Student: A tryptophan sits on one strand of this site, with histidines on the strands nearby. The target is a bacterial DUF7694 domain-containing protein: MKPVYLGEVWPGCKAYRFGECTVLVERHRKIGWHMSISHPNRYPTWDEIRDARYELVPDDVTMAMLLPPRREYVNLHQNCFHLHEIKE

The starting design is an 89-residue helical minibinder: GLVLKKSKKILENSLKDAQGFPEDERRILIEVLERAKRAKSPKEAIRILGEAVRKYIDNFHVSSFLRVVAAKIFEIIALGPEYYERLRQ

Co-folded model of the target and the binder:
């Protein structure tokens, strides 16, 4: 599956259509790479997350998924998962 | 126009979603989203959201939430409101 480039949301933050999903990719000098993937009606599947990560973020970057902040359920993801670069 | 109206609807829905955050993050999100909702254009709303993402870059929950809001508005601009409506069905 090939991403379709939609443009820059702001300098350094690029948006893509990836199948039915929208993906943002940003490289920030302080925190490194960040990828958000969302779908309008549901959460993205694991396959969608994996495929987008390997298409849009270099293979040699270690990424971790942002976990919910507390044990309480909150709808902070808005049908979205976030991956962020980790050191080491 | 229609893009602005849909952008404000996205921001209204995001204010509802922000209620699920812990108090200190919730206050930040509400302030940013209300300011973005008062924007005169969708691009101005995105700039306000981007400024907040940079200000709160070390708070991954706040900045990630705001990135998603900006993405939804940006998608309307890039793909048009009619296309976005089909995806939401």
């Amino acid at each position: 599956m090939k991403p379709v480039y939609l443009g820059e949301v702001w300098p350094g933050c690029k948006a893509y259509r990836f199948g039915e999903c929208t993906v943002l990719v940003e490289r920030h000098r302080k925190i490194g790479w960040h990828m958000s993937i969302s779908h309008p009606n549901r959460y993205p599947t694991w396959d969608e997350i994996r495929d987008a990560r390997y298409e849009l973020v270099p293979d040699d970057v270690t990424m971790a998924m942002l976990l919910p902040p507390r044990r309480e359920y909150v709808n902070l993801h808005q049908n979205c998962f976030h991956l962020h670069e980790i050191k080491e | 126009g229609l893009v602005l109206k849909k952008s404000k609807k996205i921001l209204e829905n995001s204010l509802k979603d922000a209620q699920g955050f812990p108090e200190d993050e919730r206050r930040i999100l509400i302030e940013v989203l209300e300011r973005a909702k008062r924007a005169k254009s969708p691009k101005e709303a995105i700039r306000i959201l981007g400024e907040a993402v940079r200000k709160y870059i070390d708070n991954f929950h706040v900045s990630s939430f705001l990135r998603v809001v900006a993405a939804k508005i940006f998608e309307i601009i890039a793909l048009g409101p009619e296309y976005y409506e089909r995806l939401r069905q």

How do they fit together?

Tutor: The binder's fourth helix lies across the target's sheet, and its third helix also meets that tryptophan, Trp10. All structures and effects on binding here are a model's predictions, not measurements.

Student: The binder's Leu49, in helix 3, only grazes the target's Trp10. Is methionine in its place an upgrade?

Tutor: No, more of a predicted sidegrade, so the parent sequence stays. Methionine also just brushes Trp10, and either hydrophobic side chain seems to serve.

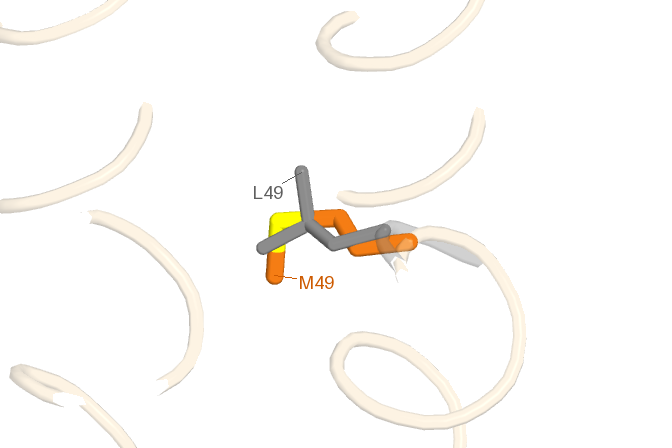
Methionine in place of Leu49, with no target residue near enough to draw; close-ups show old side chains in gray, new ones in orange and target residues in blue. The close-ups each come from a single predicted structure, whose polar contacts are dashed; the text goes by what most predictions agree on, which may be fewer bonds.

Student: Also in helix 3, Ile46 rests against the target's Val9 and Trp10, and Val53 against Trp10. Do alanine in place of Ile46 and leucine in place of Val53 make the association less stable?

Tutor: Yes, it is predicted to become far less stable, and we drop them. The binder has no reliable placement. Alanine may remove hydrophobic cover, or leucine may crowd the tryptophan; this variant cannot separate the two.

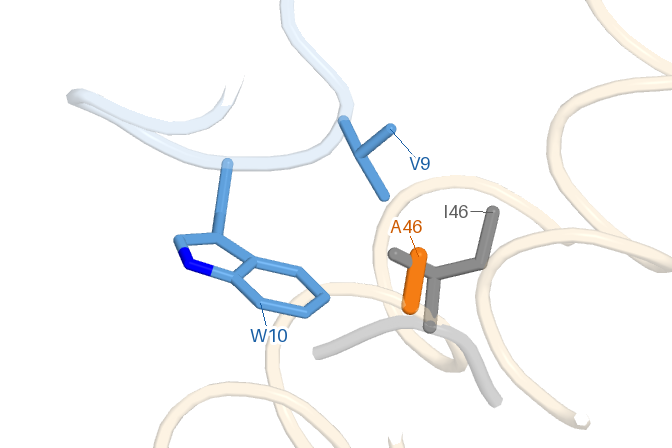
Alanine in place of Ile46, with the target's Val9 and Trp10.

Student: Phe21, in a binder loop, leans on the target's Leu76. How would tyrosine in its place change the interaction?

Tutor: It likely wouldn't change it, by prediction, so phenylalanine stays. The tyrosine meets the target's Pro69 and Tyr73 instead, and the binder's Asp17 gains a hydrogen bond to the target's Gln78 backbone. The ring seems to trade one adequate surface for another.

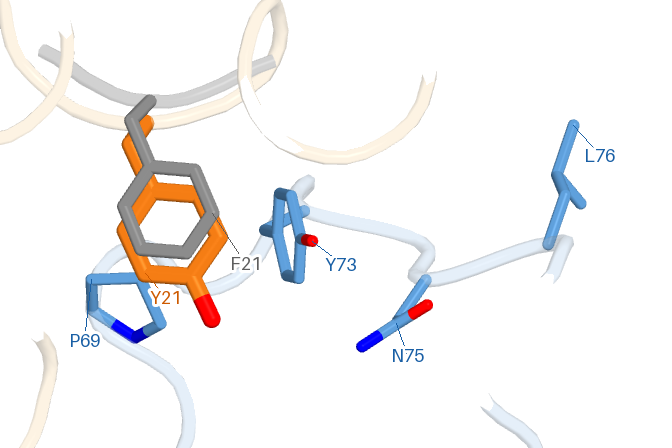
Tyrosine in place of Phe21, with the target's Pro69, Tyr73, Asn75 and Leu76.

Student: Would glycine in place of Val53 alone, at its contact with the target's Trp10, bind weaker than the parent sequence, or stronger?

Tutor: Probably neither; the predictions are roughly equal, and valine stays. Glycine has no lasting contact, and the binder's Ile46 loses Trp10, while its Arg67 picks up the target's Cys13 and Leu24. Valine's contact appears dispensable.

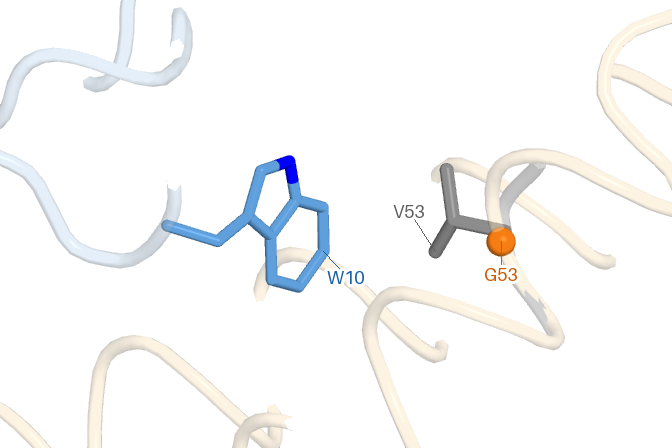
Glycine in place of Val53, with the target's Trp10.

Student: Loop residue Ile57 touches the target's His28 and Ile31. Arg67, in helix 4, lies against the target's Trp10 and His34 and forms a salt bridge with its Glu26. Is proline in place of Ile57, with lysine in place of Arg67, an upgrade?

Tutor: No, a predicted downgrade, which we discard. Proline hardly reaches Ile31. Lysine keeps the salt bridge and the Trp10 contact, and hydrogen-bonds to His34. The cost could come from lost loop packing, or from losing arginine's flat guanidinium group, which suits aromatic neighbours.

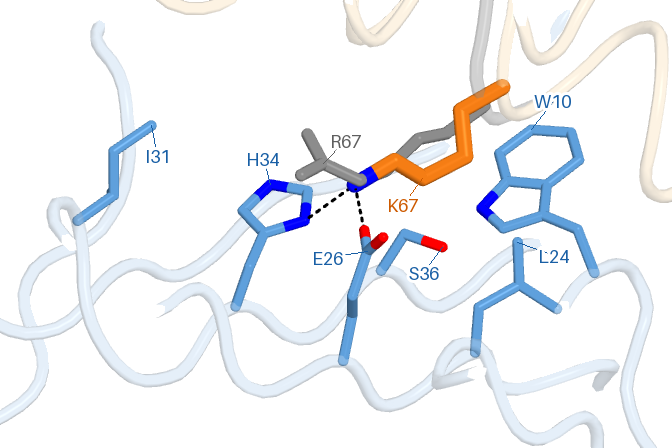
Lysine in place of Arg67, with the target's Trp10, Leu24, Glu26, Ile31, His34 and Ser36.

Student: Phe65, in helix 4, nestles against the target's Leu76 and Gln78. Does glutamate in its place destabilize the association?

Tutor: Yes, greatly, in the model, so it is dropped. No trustworthy bound arrangement emerges. A carboxylate is costly to bury against leucine and probably cannot replace the ring's nonpolar surface.

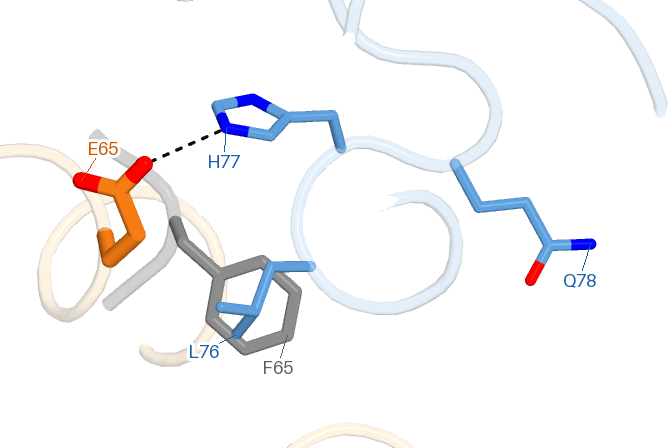
Glutamate in place of Phe65, with the target's Leu76, His77 and Gln78.

Student: Gly20, in helix 1, skims the target's Val74, and Arg54, in helix 3, skims its Trp10. How would lysine in place of Gly20 and glutamate in place of Arg54 change the interaction?

Tutor: They are predicted to strengthen it, and this becomes the parent sequence. Lysine lightly touches the target's Tyr73, Asn75 and Leu76. Glutamate hydrogen-bonds to the target's His28, though it sits near the like-charged Glu26. The added reach or the new bond may help, but neither is tested alone.

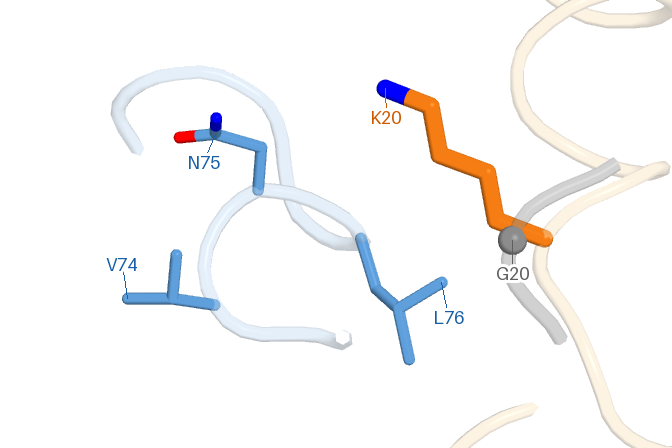
Lysine in place of Gly20, with the target's Val74, Asn75 and Leu76.

Student: In helix 4, Lys72 brushes the target's Gln78, while Phe74 covers its Leu6, Gly7, Glu8, Val9 and Ala15. Would tyrosine in place of Lys72, with leucine in place of Phe74, bind weaker or stronger?

Tutor: Much weaker, the prediction says, so neither is kept. Tyrosine hydrogen-bonds to the target's Ser38, but leucine retains only Val9. A flat ring may suit that shallow patch better, though the bulky tyrosine could also be responsible.

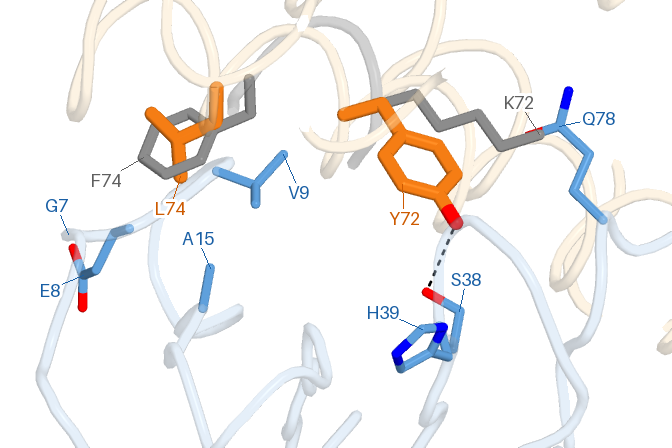
Leucine in place of Phe74 and tyrosine in place of Lys72, with the target's Gly7, Glu8, Val9, Ala15, Ser38, His39 and Gln78.

Student: Arg67 still contacts the target's Trp10, Glu26 and His34. Is glycine in its place an upgrade?

Tutor: No, a large predicted downgrade, and arginine stays. Glycine only skims the target's Trp10 and Leu24, and the salt bridge vanishes. The binder's Asp58 and Phe60 lose contacts too, suggesting that the long, positive side chain anchors this whole region.

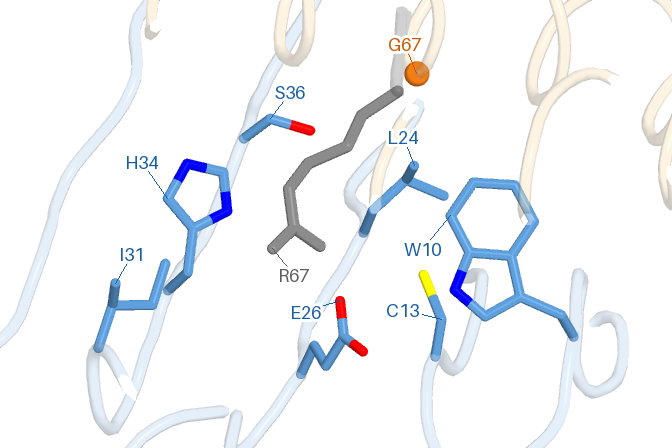
Glycine in place of Arg67, with the target's Trp10, Cys13, Leu24, Glu26, Ile31, His34 and Ser36.

Student: Ser64, in helix 4, hydrogen-bonds to the target's His34 and touches its His82. Does asparagine in its place make the association less stable?

Tutor: No, the modelled association becomes more stable, and asparagine joins the parent sequence. It keeps those contacts and adds a hydrogen bond to the target's His84. The longer amide can both donate and accept, which probably suits these histidines enough to outweigh some packing lost by the binder's Phe60 and His61.

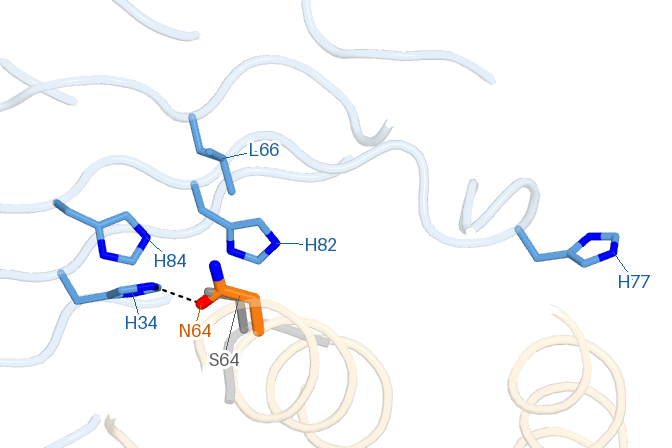
Asparagine in place of Ser64, with the target's His34, Leu66, His77, His82 and His84.

Student: Asp17, in helix 1, grazes the target's His77. How would lysine in its place change the interaction?

Tutor: The predicted interaction is about the same, so aspartate stays. Lysine lies against His77 and hydrogen-bonds to its backbone, but such a flexible side chain may gain little over contact with water.

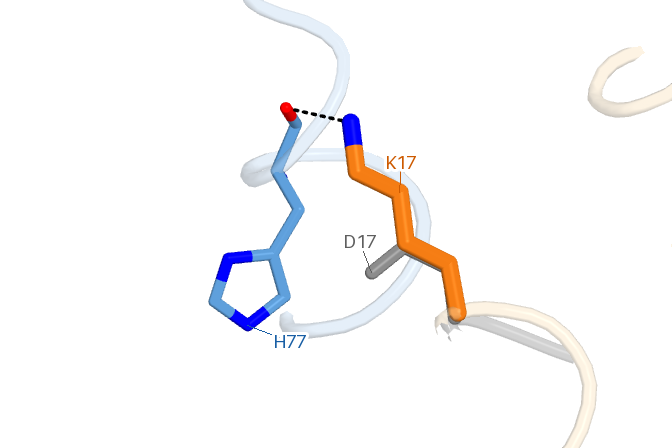
Lysine in place of Asp17, with the target's His77.

Student: The binder's Phe21 now rests on the target's Tyr73, which its loop neighbour Pro22 brushes. Would leucine in place of Phe21 and serine in place of Pro22 bind weaker or stronger?

Tutor: Roughly equal, by prediction, and neither is adopted. Leucine contacts the target's Tyr73 and Leu76, while serine skims its Arg70 and Glu72. Position 21 seems to accept various bulky, largely nonpolar side chains.

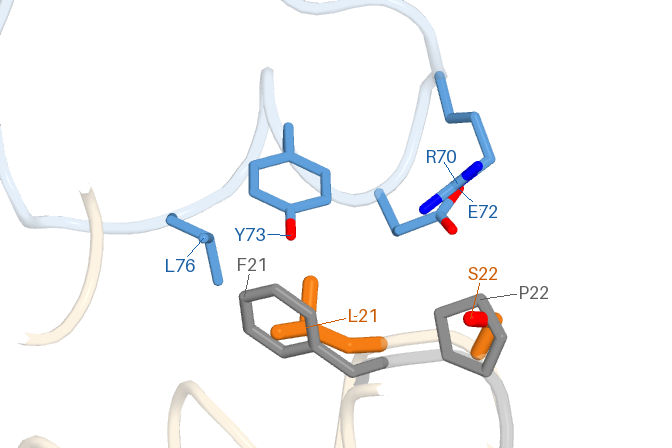
Leucine in place of Phe21 and serine in place of Pro22, with the target's Arg70, Glu72, Tyr73 and Leu76.

Student: Ser14, in helix 1, has no regular target contact, while Phe74 covers the target's Leu6 to Val9 and Ala15. Is alanine in place of Ser14, with histidine in place of Phe74, an upgrade?

Tutor: No, a predicted sidegrade that we leave behind. Alanine makes no steady contact either. Histidine keeps Val9 and hydrogen-bonds to the Leu6 backbone, perhaps making up for its smaller footprint, something leucine's side chain cannot do.

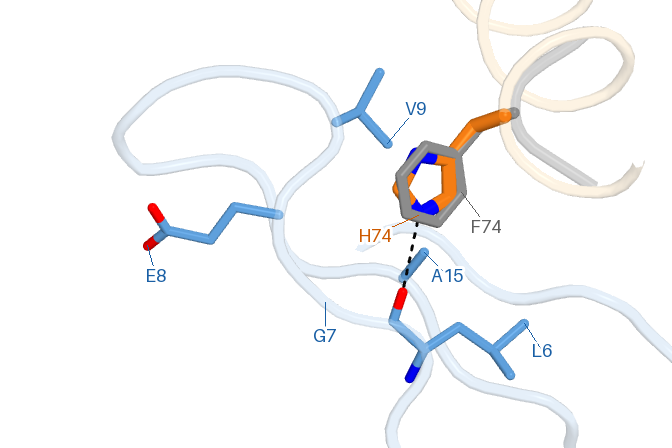
Histidine in place of Phe74, with the target's Leu6, Gly7, Glu8, Val9 and Ala15.

Student: Arg88, in helix 5, lightly touches the target's Pro40 and Asn41, as Asp17 does its His77. Do glutamine in place of Arg88 and lysine in place of Asp17 lower the stability?

Tutor: No, computed stability is about the same, and the parent sequence stands. Glutamine touches the same residues just as lightly. Lysine holds no contact this time, so its earlier hydrogen bond looks unreliable.

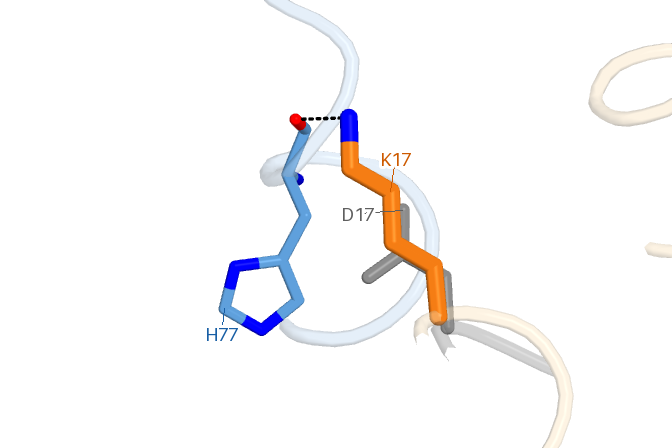
Lysine in place of Asp17, with the target's His77.

Student: With Pro22 skimming the target's Tyr73 and Phe74 on its strand patch, how would serine in place of Pro22 and histidine in place of Phe74 change the interaction?

Tutor: Little change is expected, and neither is kept. Serine has no lasting contact, while histidine again meets the target's Val9 and bonds to its Leu6 backbone. That supports histidine as a workable alternative.

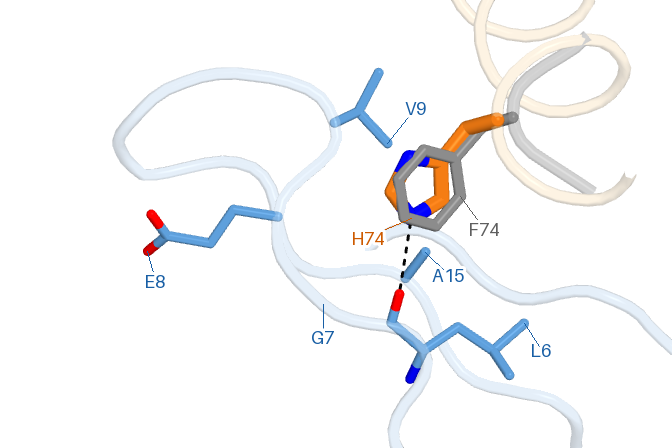
Histidine in place of Phe74, with the target's Leu6, Gly7, Glu8, Val9 and Ala15.

Student: Ala71, in helix 4, sits against the target's Leu24, and Tyr83, in helix 5, grazes its Arg17. Would glycine in place of Ala71, with glutamate in place of Tyr83, bind weaker or stronger?

Tutor: Stronger, most likely, says the model, and both enter the parent sequence. Glycine only skims the target's Val9 and Leu24, and glutamate has no steady partner. The binder's Glu54 and Phe60 gain packing, while its Leu79 and Leu87 lose contacts. These shifts don't clearly explain the gain, and neither substitution can be credited alone.

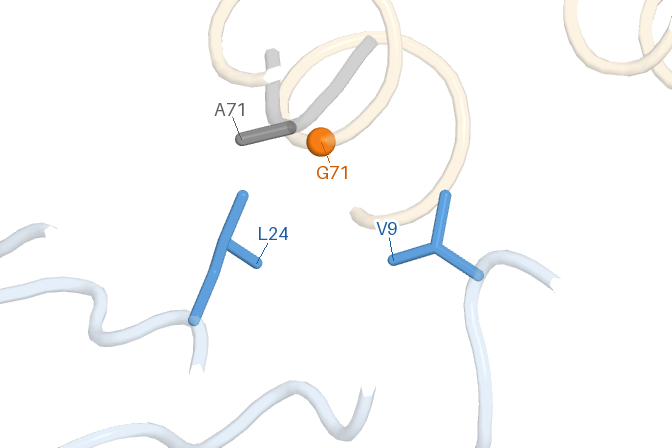
Glycine in place of Ala71, with the target's Val9 and Leu24.

Student: Loop residue Asp58 forms a salt bridge with the target's Lys30. Is alanine in its place an upgrade?

Tutor: No, a sidegrade in the prediction, so aspartate stays. The bridge disappears, and the binder's Glu54 loses its packing against the target's His28 but also escapes the nearby charge of Glu26. Water may compete well with this loop salt bridge.

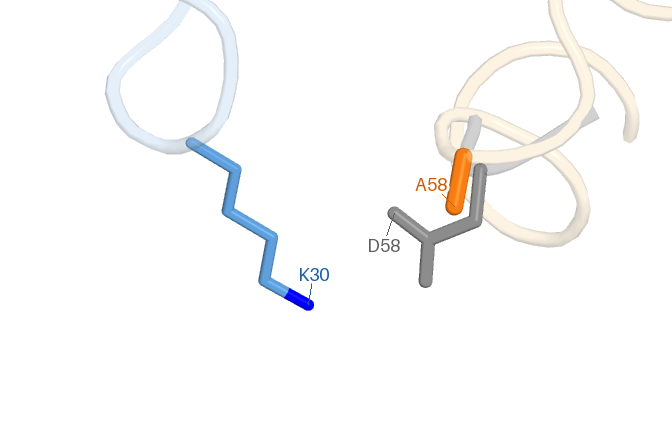
Alanine in place of Asp58, with the target's Lys30.

Student: Which design comes out best overall?

Tutor: The one carrying Lys20, Glu54, Asn64, Gly71 and Glu83. It is predicted to be far better than the start, with a confidently modelled interface: GLVLKKSKKILENSLKDAQKFPEDERRILIEVLERAKRAKSPKEAIRILGEAVEKYIDNFHVSNFLRVVAGKIFEIIALGPEEYERLRQ

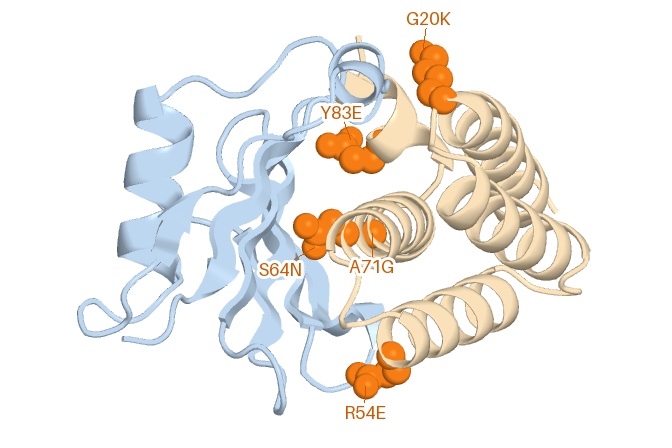
The final complex, with the target in pale blue, the binder in pale orange and side chains that differ from the start as orange spheres.

Student: So what does this target want from a binder?

Tutor: The predictions favor an interface carried by helix 4. Binder position 67 suits a long, positive side chain, preferably arginine, between the target's Trp10, Glu26 and His34. Position 65 suits a hydrophobic ring against the target's Leu76, and position 64 an amide bridging its His34 and His84. At 74, phenylalanine or histidine serves beside the target's Val9.

They also favor Lys20 with Glu54, and Gly71 with Glu83, though only as pairs. The binder's positions 17, 21, 22, 49 and 58 look tolerant. They argue against glutamate at 65 and glycine at 67, and against pairing Ala46 with Leu53, Pro57 with Lys67, or Tyr72 with Leu74.